The target was Craniofacial development protein 2-like from Aphididae, possibly a single domain of it: MDLCIGTWNVRSMYRTGTLTTVVSCLERYRLDITAVQEIRWDGSGSIKSQGNTILYSGGEKHERGVGFIIKDKFLPNVVKFEPISDRICYIEFKCKWFNIVIVNCYAPTEDKSEEVKMLFTMS

The starting binder was a 115-residue nanobody: QVQLVESGGGLVQAGGSLRLSCAASGFTVRNYVMYWYRQAPGKEREWVAAILISIGSTEYADSVKGRFTISRDNAKNTVYLQMNSLKPEDTAVYYCYVFVYGDYWGQGTQVTVSA

This is the structural model for those sequences.
């Protein structure tokens, strides 16, 4: 089983149509789970688009915002999602032999660096 | 001491409705995915529905889409499965499940749907 995980600073999905374009790009690169930054949606929630689900974490304004775009067939493997803030969220993903924790951290620097950390848990 | 306690099962005629509850203790459901599974006699346990509690996102097996609704009440640390338009093939023991640093299953509640 191969699981392709990526990260992408999308630089806003606030405008109508941008989400569809982003998901189309992810399908072309065959990414199964993508940590995304600068979504710029307020609040937290989920949205479905083109066989993918976006789990997102934002604040009170259309600034920053982080989340995960996950192929729908892998949603049953998501055991936890924590929308901590507009700069940090994480998921825990159940695999056969171990679980993966993916932490999406957006560091607000002038260079706009992205930080994604994976933590493997075995139980 | 994570515990899940299902309730609300019973005997119902085809076309009827039931509402199952899963009361959780020993952890807060707040950001976990909570699941319903079912197992008919002589068959393997099968997934029915899931809810990501933190945001209310839900998923359903194709066999129950449009008939079953999973929901939550965070104040009561409880998830529900509203089962409508029940069919005899829905007859099973229904289990609540969560992963909290390990697999935890409830003891199950019997649902029997008569023709």
């Amino acid at each position: 089983m191969d699981l392709c995980i990526g990260t992408w600073n999308v630089r806003s999905m606030y405008r109508t149509g941008t989400l569809t374009t982003v998901v189309s790009c992810l399908e072309r690169y065959r990414l199964d789970i993508t940590a995304v930054q600068e979504i710029r949606w307020d609040g937290s929630g989920s949205i479905k688009s083109q066989g993918n689900t976006i789990l997102y974490s934002g604040g009170e304004k259309h600034e920053r915002g982080v989340g995960f775009i996950i192929k729908d067939k892998f949603l049953p493997n998501v055991v936890k999602f924590e929308p901590i803030s507009d700069r940090i969220c994480y998921i825990e993903f159940k695999c056969k032999w171990f679980n993966i924790v993916i932490v999406n951290c957006y560091a607000p620097t002038e260079d706009k660096s992205e930080e994604v950390k994976m933590l493997f848990t075995m139980s | 001491q994570v515990q899940l306690v299902e309730s609300g099962g019973g005997l119902v005629q085809a076309g009827g409705s039931l509402r199952l509850s899963c009361a959780a203790s020993g952890f807060t459901v707040r950001n976990y995915v909570m699941y319903w599974y079912r197992q008919a006699p002589g068959k393997e346990r099968e997934w029915v529905a899931a809810i990501l509690i933190s945001i209310g996102s839900t998923e359903y097996a194709d066999s129950v889409k449009g008939r079953f609704t999973i929901s939550r009440d965070n104040a009561k640390n409880t998830v529900y499965l509203q089962m409508n338009s029940l069919k005899p093939e829905d007859t099973a023991v229904y289990y609540c499940y969560v992963f909290v640093y390990g697999d935890y299953w409830g003891q199950g509640t019997q649902v029997t749907v008569s023709a």

The site lay mostly on target strands, around S44 to L55 and V79 to P83, with helical L75 and P76 alongside. Numbering is sequential along each chain, not by an antibody scheme. The binder's CDR1 paired backbone to backbone with target V79 and F81, CDR2 covered target L55 and F81, and CDR3 reached target K94 and N99. All structures and shifts in binding were computed, not measured. Each mutant was built on the template, the best design up to that point.

With N31D/D103Y engineered into the binder, the target was predicted to find it a far looser partner. N31 had hydrogen-bonded to target E82, and D103 had formed a salt bridge with target K94. The mutant could not be placed reliably, but it plausibly set one acid beside another while giving up a charge pair.

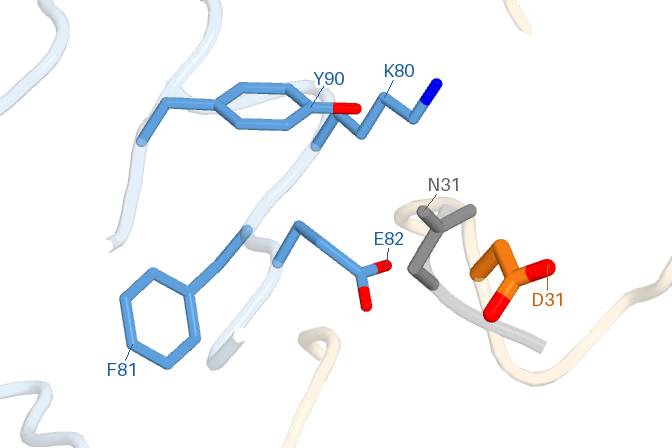
N31D laid onto the template's pose near target K80, F81, E82 and Y90, with the old side chain gray, the new one orange and target residues blue. Each close-up shows one of several predicted models, with close polar atoms joined by dashes; the description keeps to bonds found in a majority of the models.

In summary, Y35L/F99L was a large predicted setback. Y35 had hydrogen-bonded to the backbone of target P76 and V78, while F99 had rested against target V79 and N99. Leucine offers neither a polar group nor a broad ring, which may explain the loss, though no dependable structure emerged.

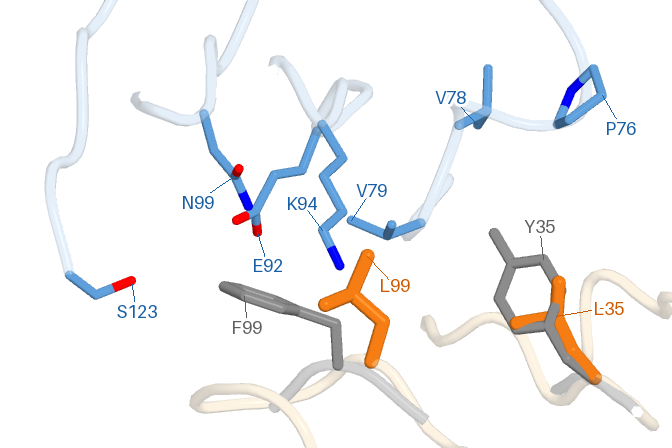
Y35L and F99L overlaid on the template's pose, beside target P76, V78, V79 and N99.

Once R30V/E59D was in the sequence, computed affinity was lower. R30 had formed a salt bridge with target E82, and E59 another with target K48. Valine carries no charge and aspartate has less reach than glutamate, but the uncertain model left open which change mattered.

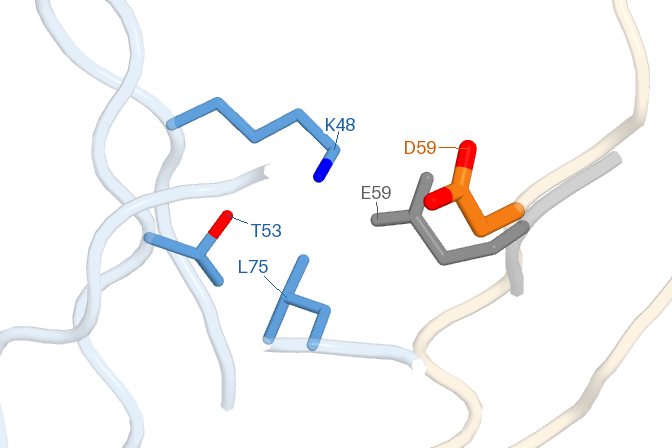
E59D with target K48, T53 and L75.

The bottom line on Y32L/F99L was much poorer predicted binding. Y32 had lain against target K80, and F99 against target V79 and N99. The new contacts were unresolved. Both mutants containing F99L fared badly, hinting that its ring was useful, although neither tested that change alone.

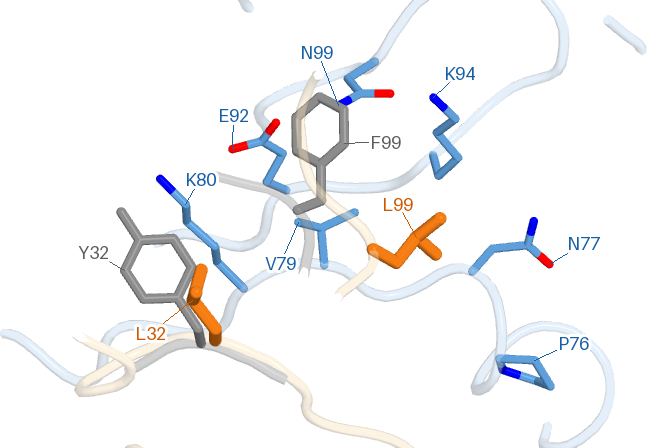
Y32L and F99L among target V79, K80, E92 and N99.

Modelled binding after Y35K/S54R was worse than the template's. Both original residues had hydrogen-bonded to the target backbone, Y35 at P76 and V78, and S54 at F81. Long, flexible, charged side chains may have suited these close contacts poorly, but there was no trustworthy pose to check.

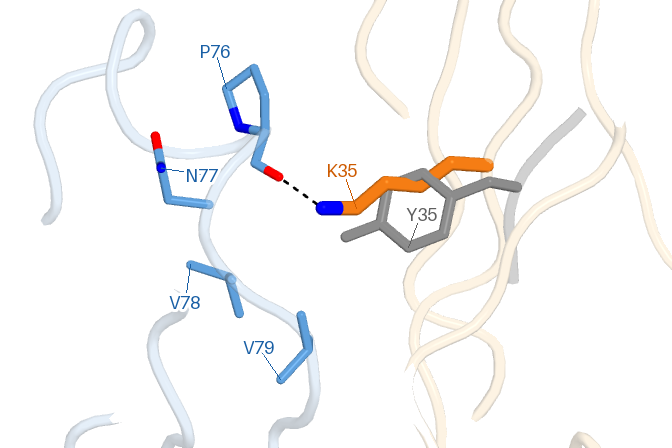
Y35K next to target P76, N77, V78 and V79.

Once N31A/S57F was introduced, the predicted interaction strengthened. A31 lost the hydrogen bond to target E82 but kept the backbone bond to target F81, which needs no particular side-chain group. F57 exchanged serine's hydrogen bond to target S46 for contact with target S46, K48, T53 and L75. The added burial probably outweighed the lost polar bonds, and both changes entered the template.

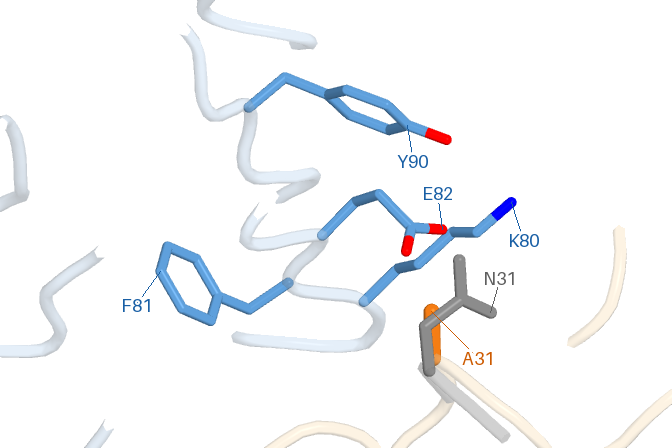
N31A with target K80, F81, E82 and Y90.

S54A/F57Y was expected to give the target a far looser partner. S54 had bonded to the backbone of target F81, and F57 had occupied its new patch by target T53 and L75. With the binding mode uncertain, either removing a bonded hydroxyl at 54 or forcing one into the patch at 57 could have been responsible.

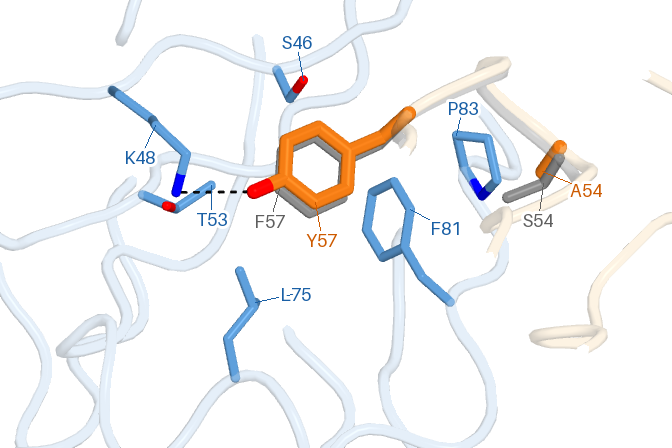
S54A and F57Y near target S46, T53, L75, F81 and P83.

Y32F/E59Q amounted to a predicted setback. F32 still leaned on target K80 as tyrosine had, whereas Q59 lost the salt bridge to target K48 and touched target L75 instead. The missing charge was the likelier cause, since the contact at 32 survived.

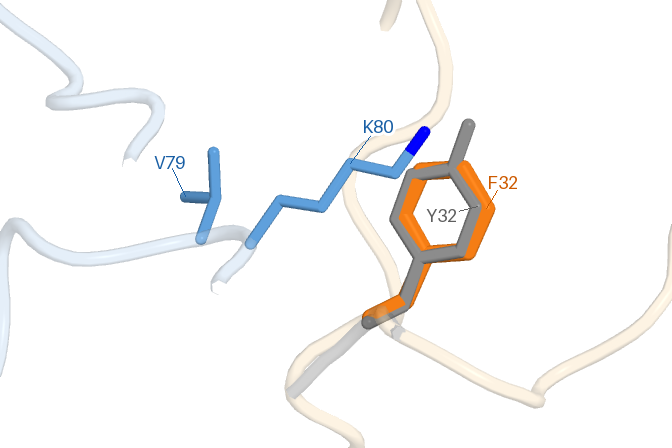
Y32F beside target V79 and K80.

With A31E/I55M in the sequence, modelled affinity was far lower. A31 had sat against target K80 and E82, and I55 against target S44, G45, L55, F81 and P83. No clear arrangement was found. Glutamate may have repelled target E82, as suspected for aspartate, and flexible methionine may have fitted less snugly than branched isoleucine.

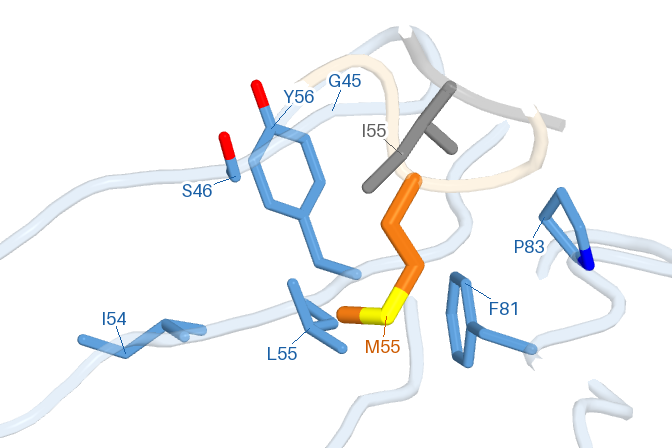
I55M superimposed on the template's pose, with target G45, L55, F81 and P83.

For L52N/F57D, the verdict was much poorer computed binding. L52 had touched target L55 and F81, and F57 the neighboring patch that included target L75. The mutant's placement was unreliable, but burying an amide and an acid against such greasy residues would probably mean shedding water for little return.

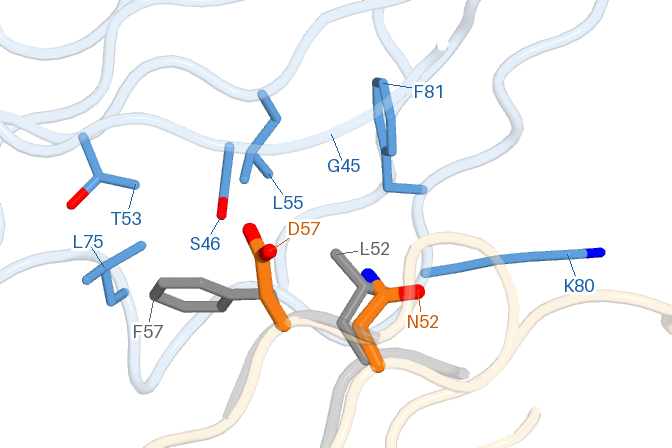
L52N and F57D laid onto the template's pose, near target T53, L55, L75 and F81.

After R30N/D103A, predicted binding fell below that of the template. N30 only grazed target E82, where arginine had made a salt bridge. A103 gave up the bridge to target K94 and found no lasting contact. Losing these charge pairs was a reasonable explanation, though their separate worth remained unknown.

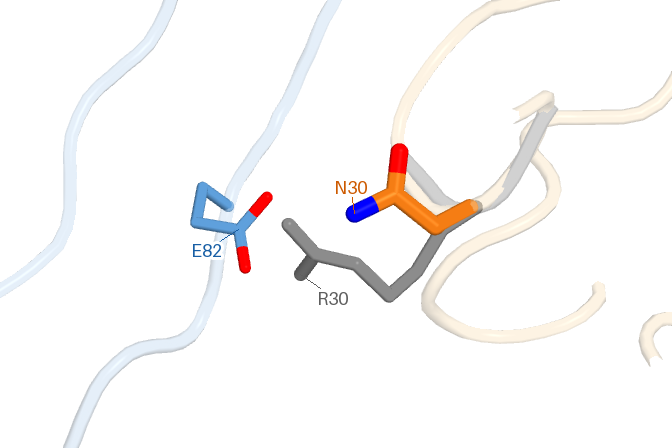
R30N and target E82.

On introducing I55Q/F57L, the modelled interaction weakened sharply. I55 had nestled against target G45, L55 and F81, among others, and F57 had spanned target S46 to L75. The changes made one position polar and the other smaller, perhaps eroding CDR2's hydrophobic surface, although the new geometry could not be established.

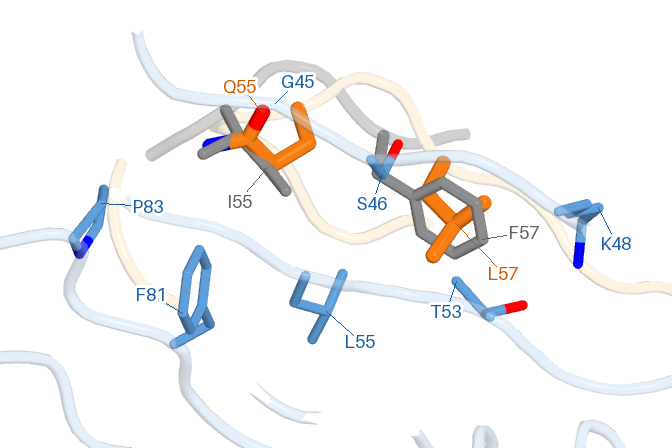
I55Q and F57L with target G45, S46, T53, L55 and F81.

Engineering in V33W/S54I was predicted to make the binder a much looser partner. V33 had sat close against target V78 and V79, sharing a backbone hydrogen bond with the latter, and S54 had bonded to target F81. No convincing complex resulted. Bulky tryptophan could have pried the backbones apart, and isoleucine lacks serine's hydroxyl.

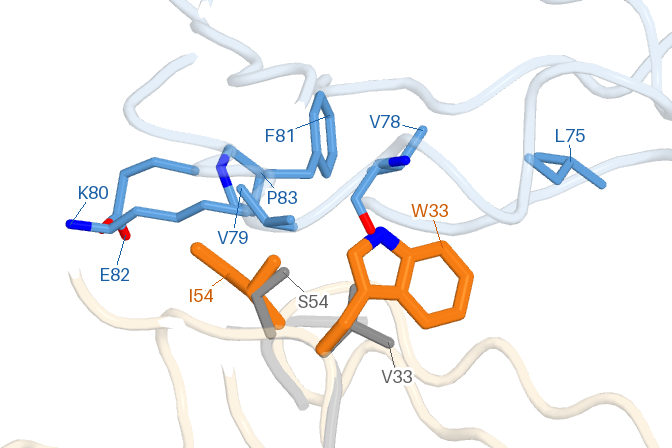
V33W and S54I overlaid on the template's pose, along target V78 to P83.

A31N/L52Y came out as a predicted improvement. The restored N31 kept the backbone pairing and added hydrogen bonds to target E82 and Y90. Y52 retained leucine's contacts with target L55 and F81 and also reached target V78. Nearby, V33 gained target K80 and Y35 engaged target L75 and P76 further, while F99 lost a contact with target K94. Either change could have helped, and both were carried forward.

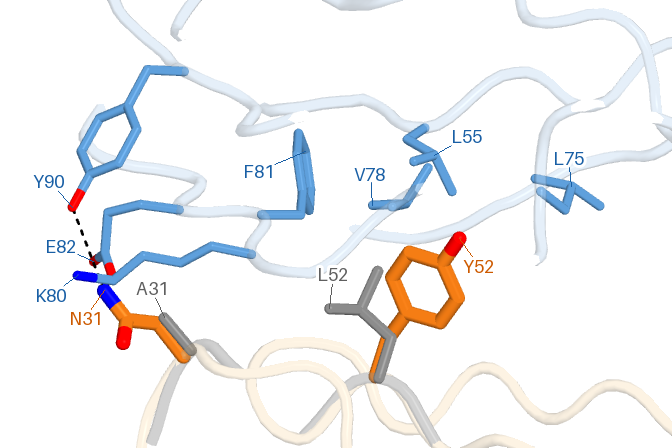
A31N and L52Y among target L55, V78, F81, E82 and Y90.

Once V33I/I55M was in place, expected affinity was far lower. V33 had fitted against target V78, V79 and K80, and I55 against target S44, G45 and F81. The pose was left in doubt. Even one extra carbon may have crowded the paired backbones, but I55M had also appeared in an earlier large loss.

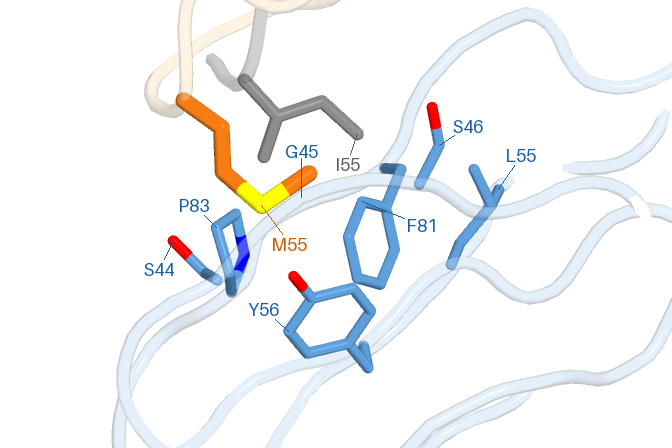
I55M near target S44, G45, L55 and F81.

The upshot of V33I/F57W was much poorer predicted binding. V33 had held the same close position, and F57 had been surrounded by target S46, K48, T53, L55 and L75. Enlarging residues that already fitted may have overfilled the interface, though no reliable structure showed a clash.

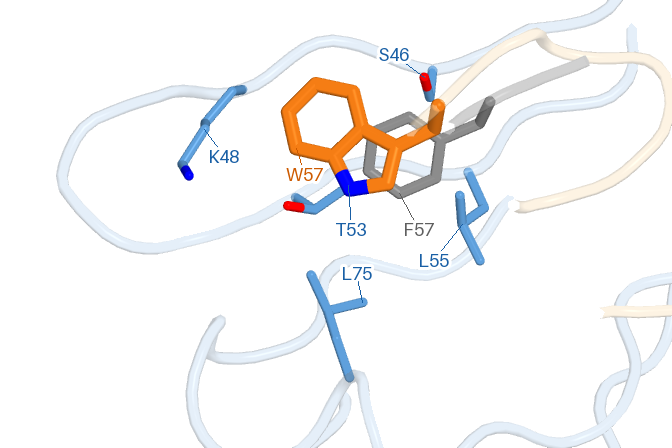
F57W with target S46, K48, T53, L55 and L75.

Computed binding after R30K/Y35H was better than the template's. K30 lost the salt bridge to target E82 and made no stable contact. H35 stayed against target P76 and, of tyrosine's backbone hydrogen bonds, kept only that to target V78. Framework residue W47 now met target P76, Y52 traded contact with target F81 for a hydrogen bond to the backbone of target L75, and E59 came near the like-charged target D72. The smaller ring may have let its neighbors settle, but these mixed contacts did not clearly explain the gain. Both changes joined the template.

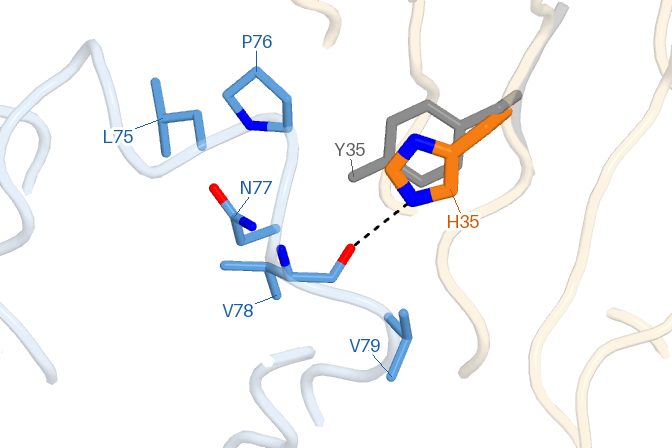
Y35H beside target L75, P76, N77, V78 and V79.

With S54E/F57I introduced, the predicted interaction weakened greatly. E54 lost serine's bond to target F81 and put a negative charge near target E82, from which N31 disengaged. I57 touched target G45, S46 and L55 but no longer K48, T53 or L75. Y52 swapped its bond to target L75 back for contact with target F81, and I55 gained target P83. Repulsion and reduced coverage probably both contributed, and the template stayed as it was.

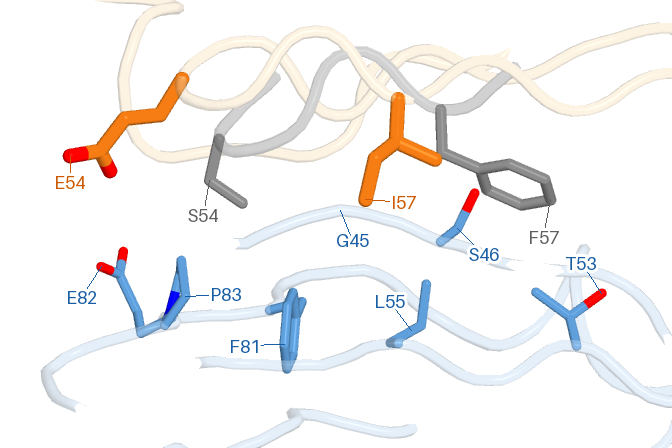
S54E and F57I near target S46, L55, F81, E82 and P83.

The best design overall carried R30K/Y35H/L52Y/S57F, with position 31 back at asparagine. It had a confidently modelled interface and was predicted to bind far better than the start. Its sequence was: QVQLVESGGGLVQAGGSLRLSCAASGFTVKNYVMHWYRQAPGKEREWVAAIYISIGFTEYADSVKGRFTISRDNAKNTVYLQMNSLKPEDTAVYYCYVFVYGDYWGQGTQVTVSA

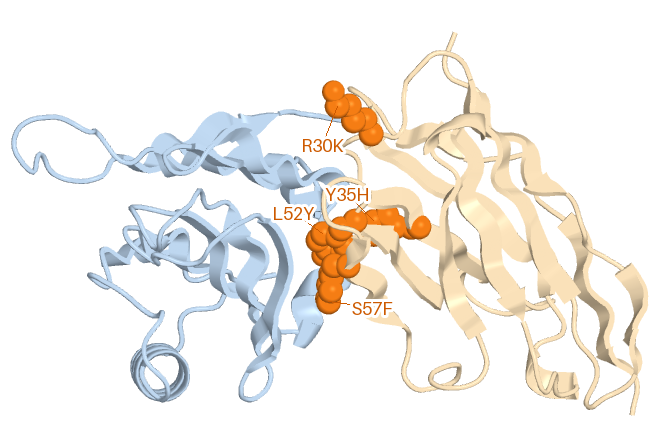
The whole final complex, with the target pale blue, the binder pale orange and side chains that differ from the start as orange spheres.

Because changes always came in pairs, the preferences at single positions were inferences. In CDR1, the predictions favored a close backbone pairing with target V79 and F81, supported by a compact V33 and a neutral residue at 31, where asparagine could also bond to target E82. They favored a ring at 32 against target K80, and a hydrogen-bonding ring such as histidine at 35, which joined W47 at target P76. The salt bridge from position 30 was dispensable, at least alongside H35.

In CDR2, they favored a hydrophobic surface of Y52, I55 and F57 around target L55, flanked by a small hydroxyl at 54 for the backbone of target F81 and glutamate at 59 for target K48. In CDR3, the best design kept Y97 at target K94 and aromatic F99 against target V79 and N99. It also kept D103, though without its original salt bridge.

The predictions argued against acids at 31 or 54 near target E82, extra bulk at 33 or 54, and leucine in place of the rings at 32, 35 and 99. They likewise discouraged a small polar residue at 52, methionine or glutamine at 55, and every replacement tried for phenylalanine at 57, including the other aromatics.